# Fitting a nanobody to the loops of a hydrogenase chaperone

How can a binder grip a surface where greasy side chains, charges and exposed backbone lie side by side? It has to cover the first while finding polar partners for the rest. That is the problem posed by our target, a HypC/HybG/HupF family hydrogenase formation chaperone from a TACK group archaeon. Every structure and binding verdict here is computed, not measured.

Target sequence: MCLAVPAKVVEIVGDSAKVDFGSGVLREVNIALLEKVEKGNYVLVHAGYAIQLLDEKEAEETLRLWRELLEEAEIVGVEKDED

Starting nanobody: DVQLVESGGGLVQAGGSLRVSCAASGRTDSIITMGWFRQAPGKEREFVAAIKWVGGTTYYADSVKGRFTISRDSAKNTVYLQMNSLKPEDTAVYYCAASEVYSNNKGRRADDYDYWGQGTQVTVSS

Predicted starting complex, target first:
Amino acid sequence: MCLAVPAKVVEIVGDSAKVDFGSGVLREVNIALLEKVEKGNYVLVHAGYAIQLLDEKEAEETLRLWRELLEEAEIVGVEKDED
Amino acid sequence: DVQLVESGGGLVQAGGSLRVSCAASGRTDSIITMGWFRQAPGKEREFVAAIKWVGGTTYYADSVKGRFTISRDSAKNTVYLQMNSLKPEDTAVYYCAASEVYSNNKGRRADDYDYWGQGTQVTVSS
Repeated sequence: MCLAVPAKVVEIVGDSAKVDFGSGVLREVNIALLEKVEKGNYVLVHAGYAIQLLDEKEAEETLRLWRELLEEAEIVGVEKDED
Repeated sequence: DVQLVESGGGLVQAGGSLRVSCAASGRTDSIITMGWFRQAPGKEREFVAAIKWVGGTTYYADSVKGRFTISRDSAKNTVYLQMNSLKPEDTAVYYCAASEVYSNNKGRRADDYDYWGQGTQVTVSS
């Protein structure tokens, strides 16, 4: 299972960003693997790192697919490797 | 959308100190990094120092470490470069720059900066 999760960059602090995975709750991830990032970009997050910058089309498609996945999982239950 | 105005340049004797300032105006809430670069006649523009606007992390060129200090006053949208123990080799036009984009190059590459000031001359006499 792919563990890379799409998120929107809300705030940049040093080499980290506060990102929104869609709930409005912000989590901090490391962005130093990416050459360039700006507020409002979408990124794929894995293991606390932003690993890929998404363009607008990729972000829209990725978020749509993740939303569909979560709706199909319904109750509890997207199996995630998160704490 | 961001305007940068440097000030504080001038003539100073070797061993002396000088502080240059860069005031940012316009859409300043989008700034992520500000930096200082310098260019001596006949040379390429070179990195001097940078500061992350949020968090305040600073980076310096090896040639100025221990002598120069970059700082900010976020209330005035102003960045300072305090230059101590000046040498004739520090003679250059000093440019302030600002970036709205995070770069993993620690602010060292001029190509990563979106806005530039007109420069202020610093001349160090022996």

Residues are numbered sequentially along each chain, not by an antibody scheme. The site comprises the target's strand residues Ile12 and Val13, with loop residues Gly14, Asp15 and Ile31 through Lys39. The binder meets the stretch from Ile12 to Gly14 with CDR1 and CDR2, and reaches across the loops with CDR3. Mutations always refer to the binder, and each design is compared with its parent, the best design so far.

## Glu100Asn

Does Glu100Asn make a better or a worse binder? Neither: predicted binding stays comparable. Both side chains in this CDR3 position only graze the target's Glu38, so removing the negative charge probably relieves little repulsion. The starting design remains the parent.

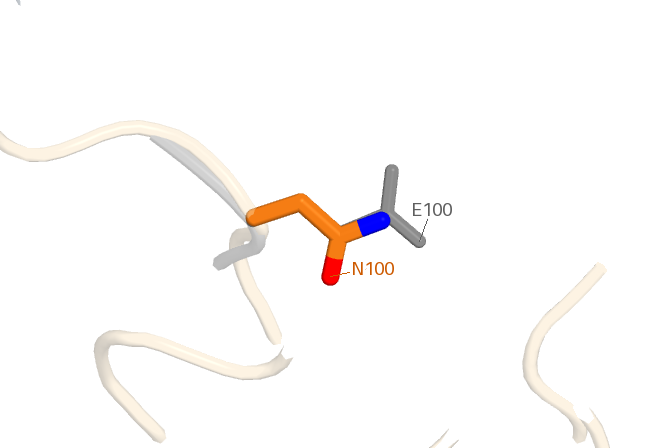
Glu100Asn, with no target residue near enough to draw; close-ups show old side chains in gray, new ones in orange and target residues in blue. Dashes in these pictures mark polar contacts in a single prediction; the description keeps to bonds found in a majority of the models.

## Tyr102Glu

Does Tyr102Glu gain or lose affinity? It is predicted to lose affinity. In the parent, this CDR3 tyrosine lies against the target's Ile12, Asp15, Ile31, Ala32 and Val37, hydrogen-bonds to Asp15 and pairs its backbone with that of Val37. The variant has no reliable pose, but a carboxylate seems ill suited to greasy neighbours and a nearby aspartate.

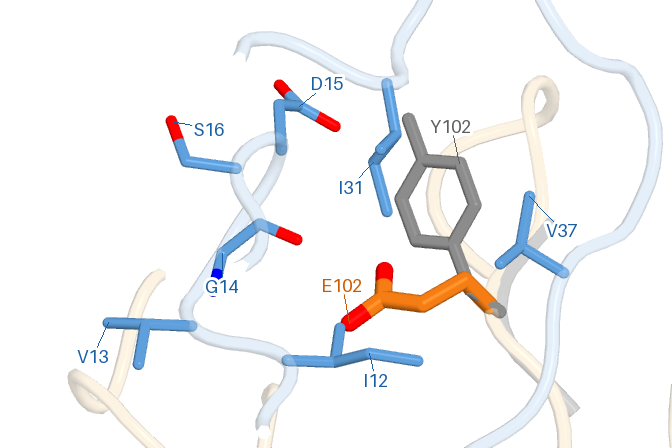
Tyr102Glu laid onto the parent's pose, near target Ile12, Asp15, Ile31 and Val37.

## Gly55Tyr

Is Gly55Tyr likely to hurt the interaction? Yes, it is predicted to. The CDR2 glycine merely brushes the target's Val13, and with tyrosine the binder cannot be placed confidently. A large aromatic ring may not fit here.

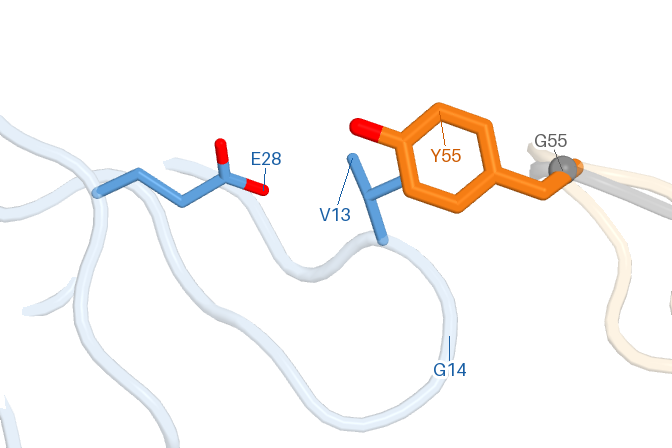
Gly55Tyr laid onto the parent's pose, near target Val13, Gly14 and Glu28.

## Ser103His

What should we expect of Ser103His? Probably improved binding. The CDR3 serine scarcely reaches the target's Glu35, whereas histidine rests against Lys36, although the binder's Asp112 loses its salt bridge to that lysine. A ring laid along the lysine may be worth more than the ion pair. This design becomes the parent.

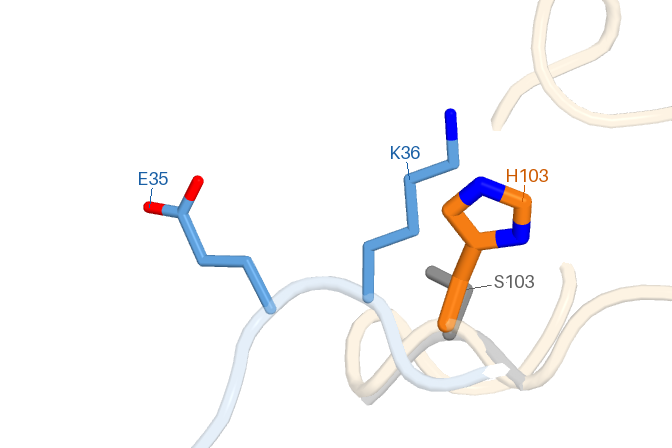
Ser103His beside target Glu35 and Lys36.

## Ile32Ser, Val54Ile and Val101Asp

Do Ile32Ser, Val54Ile and Val101Asp together make a better or a worse binder? A far worse one, the prediction says, with no dependable pose. In the parent, Ile32 of CDR1 touches the target's Ile12, Val54 of CDR2 touches Val13 and bonds to Gly14 through the backbone, and Val101 of CDR3 lies against Lys36 and Glu38. Serine offers less greasy surface and aspartate brings like charge toward Glu38, but the blame cannot be divided here.

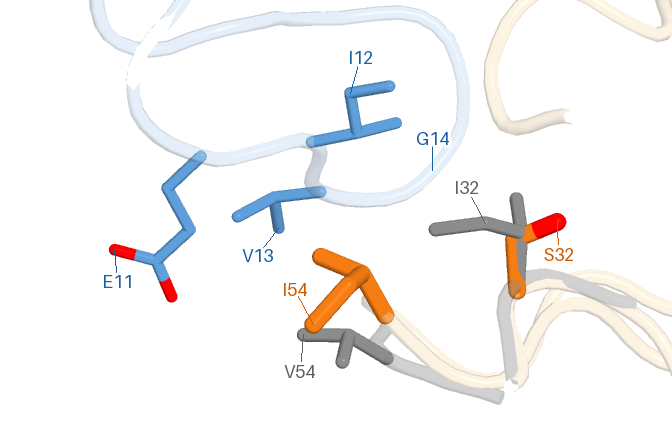
Val54Ile and Ile32Ser laid onto the parent's pose, near target Ile12, Val13 and Gly14.

## Tyr102Phe

Does affinity rise or fall with Tyr102Phe? Predicted affinity falls steeply, and the pose becomes uncertain. Phenylalanine keeps the ring but lacks the hydroxyl, which suggests that the hydrogen bond to the target's Asp15 is central to the fit.

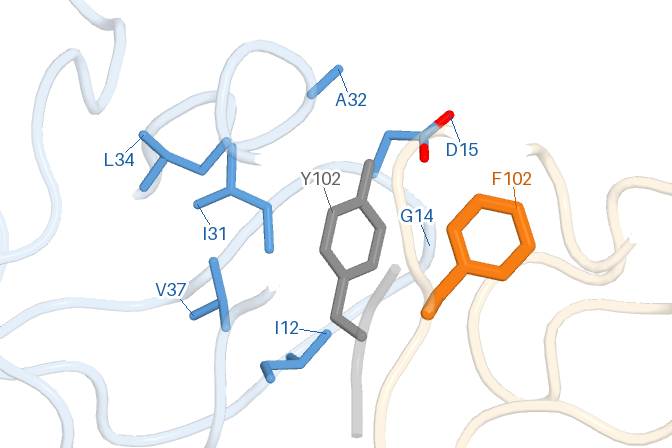
Tyr102Phe laid onto the parent's pose, near target Ile12, Asp15, Ile31 and Val37.

## Tyr59Arg, Val101Ile and Tyr102Leu

Will Tyr59Arg, Val101Ile and Tyr102Leu harm the interaction? Yes, the predicted harm is severe, and no convincing pose emerges. In the parent, Tyr59 of CDR2 only skims the target's Asp15, while Val101 contacts Lys36 and Glu38. Losing Tyr102's ring and its bond to Asp15 could be enough, though the mutations are not separated.

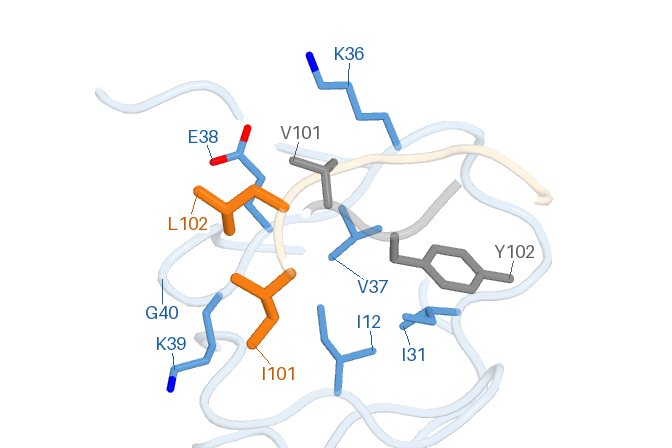
Tyr102Leu and Val101Ile laid onto the parent's pose, near target Ile12, Ile31 and Lys36 to Glu38.

## Gly55Pro

What is the expected effect of Gly55Pro? Binding probably improves. The contacts do not explain why: neither residue steadily touches the target here, and the binder's Lys52 and Asn104 lose their packing against Gly14 and Ala32, respectively. Proline may steady CDR2 without tyrosine's bulk. This design is the new parent, keeping His103.

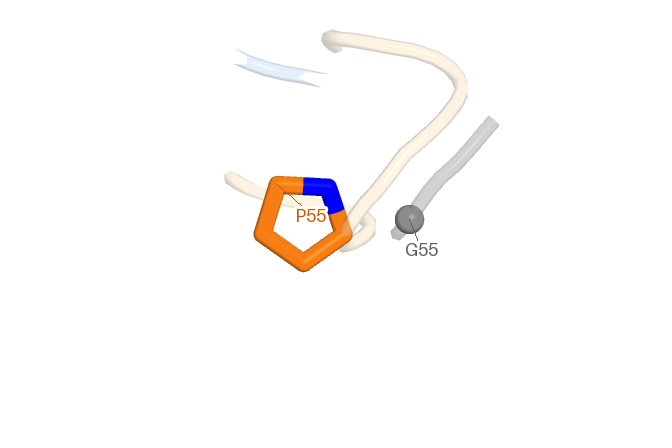
Gly55Pro, with no target residue close enough to be drawn.

## Val101Gln

Is the binder better or worse with Val101Gln? It is predicted to be much worse. Glutamine keeps valine's contacts with the target's Lys36 and Glu38 and adds a hydrogen bond to Glu38, while the binder's Lys52 gains a salt bridge to Asp15. Added contacts thus fail to account for the result. Perhaps compact, branched valine supports the shape of CDR3.

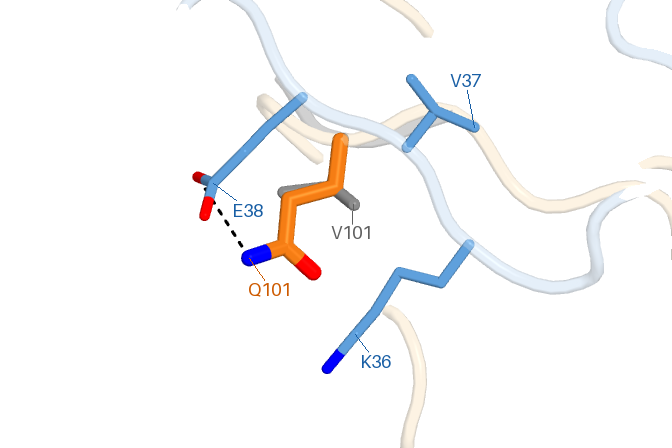
Val101Gln beside target Lys36, Val37 and Glu38.

## Ile32Leu, Val101Met and Tyr102His

Do Ile32Leu, Val101Met and Tyr102His add affinity or cost it? They cost a great deal of predicted affinity, leaving the pose in doubt. They alter the residues that meet the target's Ile12, Lys36, Glu38 and Asp15. Histidine may be too short to bond as tyrosine does, but any of the three could contribute.

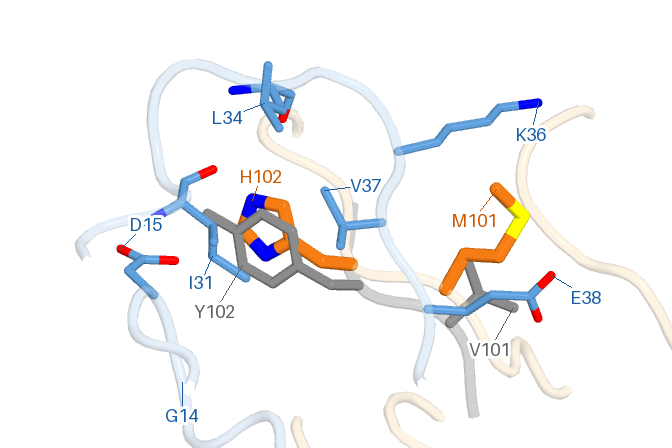
Tyr102His and Val101Met near target Asp15, Ile31, Lys36, Val37 and Glu38.

## Tyr102Ala

Would Tyr102Ala hurt binding? Yes, badly, according to the prediction, which finds no trustworthy pose. A methyl group presumably can neither fill the space among the target's Ile12, Ile31 and Val37 nor bond to Asp15.

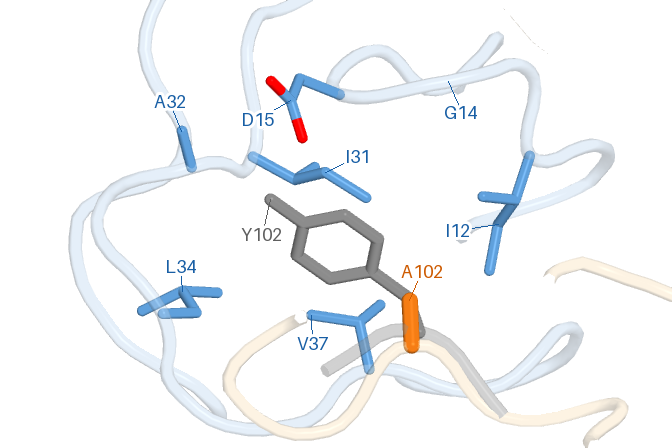
Tyr102Ala laid onto the parent's pose, near target Ile12, Asp15, Ile31 and Val37.

## Asn104Thr

What outcome is expected from Asn104Thr? Greatly diminished binding, with no settled pose. This CDR3 asparagine hydrogen-bonds to the backbone of the target's Ala32 and Leu34, lies against Leu34 and Glu35, and pairs its own backbone with Glu35. Threonine is polar too, but its shorter, branched side chain probably cannot reproduce the amide's bonds.

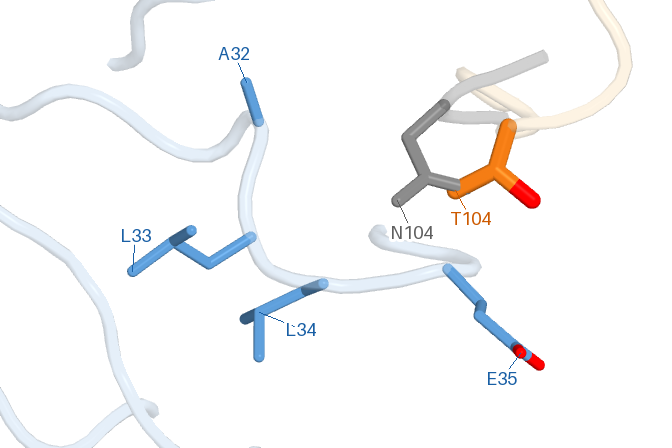
Asn104Thr laid onto the parent's pose, beside target Ala32 through Glu35.

## Tyr102Val

Does Tyr102Val give a better or a worse binder? A far worse one is predicted, and its placement is unresolved. Valine is greasy like the target's Ile12, Ile31 and Val37, but it likely lacks the reach to cover them and offers Asp15 no side-chain hydrogen bond.

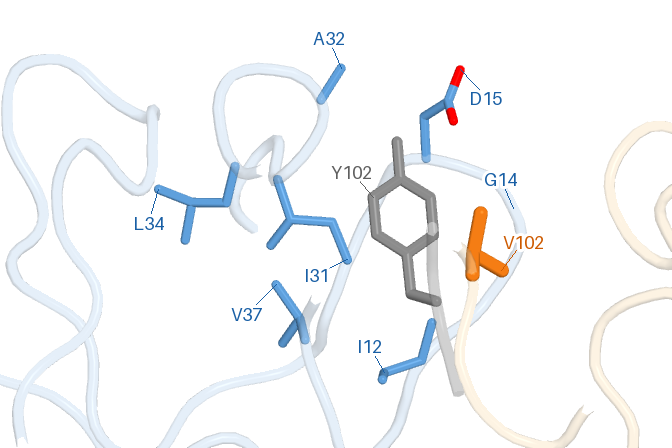
Tyr102Val laid onto the parent's pose, near target Ile12, Asp15, Ile31 and Val37.

## Val54Ile

Does Val54Ile alone gain or lose affinity? Computed affinity drops. Isoleucine preserves both the packing against the target's Val13 and the backbone hydrogen bond with Gly14, so the contacts show no cause. The extra carbon may crowd a close fit.

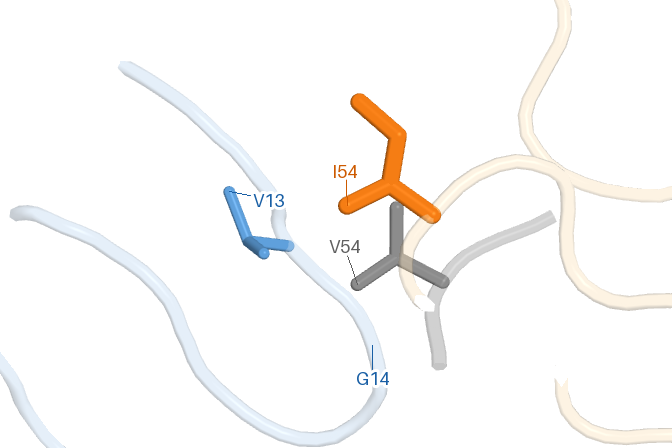
Val54Ile beside target Val13 and Gly14.

## Val54Phe

Is Val54Phe likely to weaken the interaction? Yes, the predicted loss is large. The contacts with the target's Val13 and Gly14 persist, and the binder's Lys52 gains a salt bridge to Asp15. The steeper loss than with isoleucine hints that bulk is the trouble.

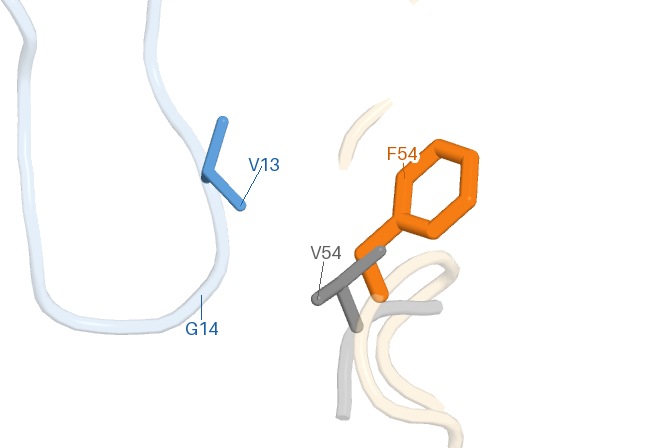
Val54Phe beside target Val13 and Gly14.

## Ile31Thr, Lys52Gln and Lys106His

What can we expect from Ile31Thr, Lys52Gln and Lys106His? Probably stronger binding. None of the old residues holds a steady contact in the parent, and neither does the new Thr31 in CDR1. However, Gln52 in CDR2 meets the target's Gly14, and His106 in CDR3 both touches and hydrogen-bonds to Asp15.

Elsewhere, the binder's Pro55 now contacts Val13, and packing against the target's Ala32 passes from Tyr102 to Asn104. Shorter polar side chains may suit this loop better than flexible lysines, though no single mutation can take the credit. All three are carried into the new parent.

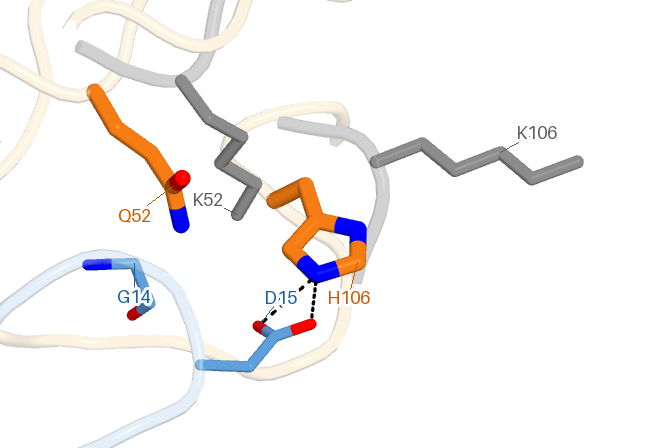
Lys52Gln and Lys106His beside target Gly14 and Asp15.

## Val101Pro

Does Val101Pro leave the binder better or worse? Far worse in the prediction, with no credible pose. Valine rests against the target's Lys36 and Glu38, and proline may distort the backbone just before Tyr102. As with glutamine, the local shape of CDR3 could be at stake.

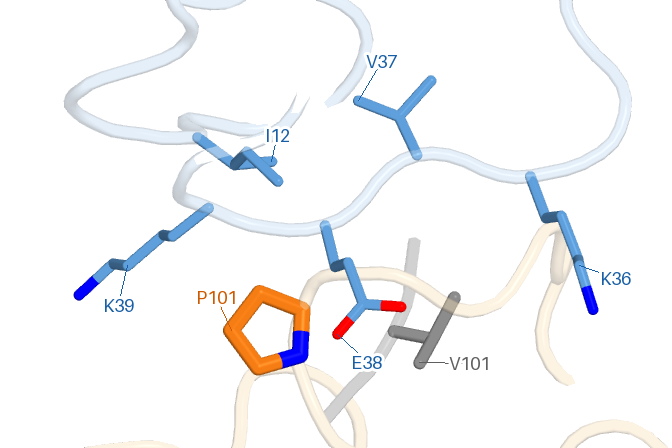
Val101Pro laid onto the parent's pose, near target Lys36, Val37 and Glu38.

## What this target wants

The best design carries Ile31Thr, Lys52Gln, Gly55Pro, Ser103His and Lys106His. It is predicted to bind far better than the start, with moderate confidence in its modelled interface.

Final sequence: DVQLVESGGGLVQAGGSLRVSCAASGRTDSTITMGWFRQAPGKEREFVAAIQWVPGTTYYADSVKGRFTISRDSAKNTVYLQMNSLKPEDTAVYYCAASEVYHNNHGRRADDYDYWGQGTQVTVSS

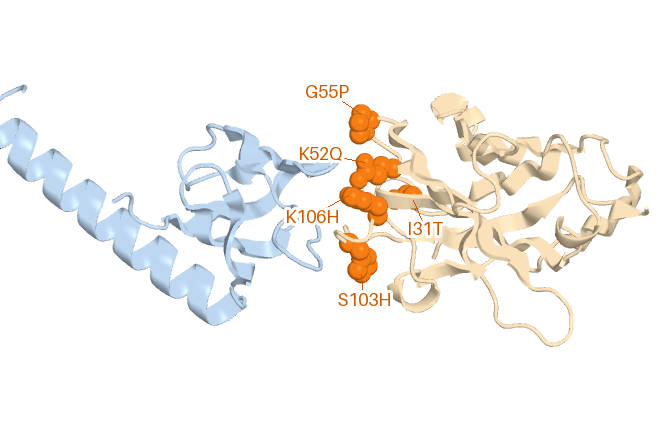
The whole final complex, with the target pale blue, the binder pale orange and side chains that differ from the start as orange spheres.

The predictions favor a CDR3 built around Tyr102, whose ring covers the target's Ile12, Ile31 and Val37 and whose hydroxyl can bond to Asp15. Beside it, they favor the amide of Asn104 against the target's loop backbone, compact Val101 by Lys36 and Glu38, and His103 on Lys36.

In CDR2, they favor small, greasy Val54 against the target's Val13, followed by proline at 55. The polar Gln52 and His106 suit the target's Gly14 and Asp15, though they are tested only together with Thr31. The binder's Ile32 covers the target's Ile12 but is never varied alone.

The predictions argue against replacing Tyr102, Asn104 or Val101, enlarging Val54, or putting tyrosine at 55. They also caution against chasing polar contacts for their own sake, since a design can gain a salt bridge and still be predicted to bind far more weakly.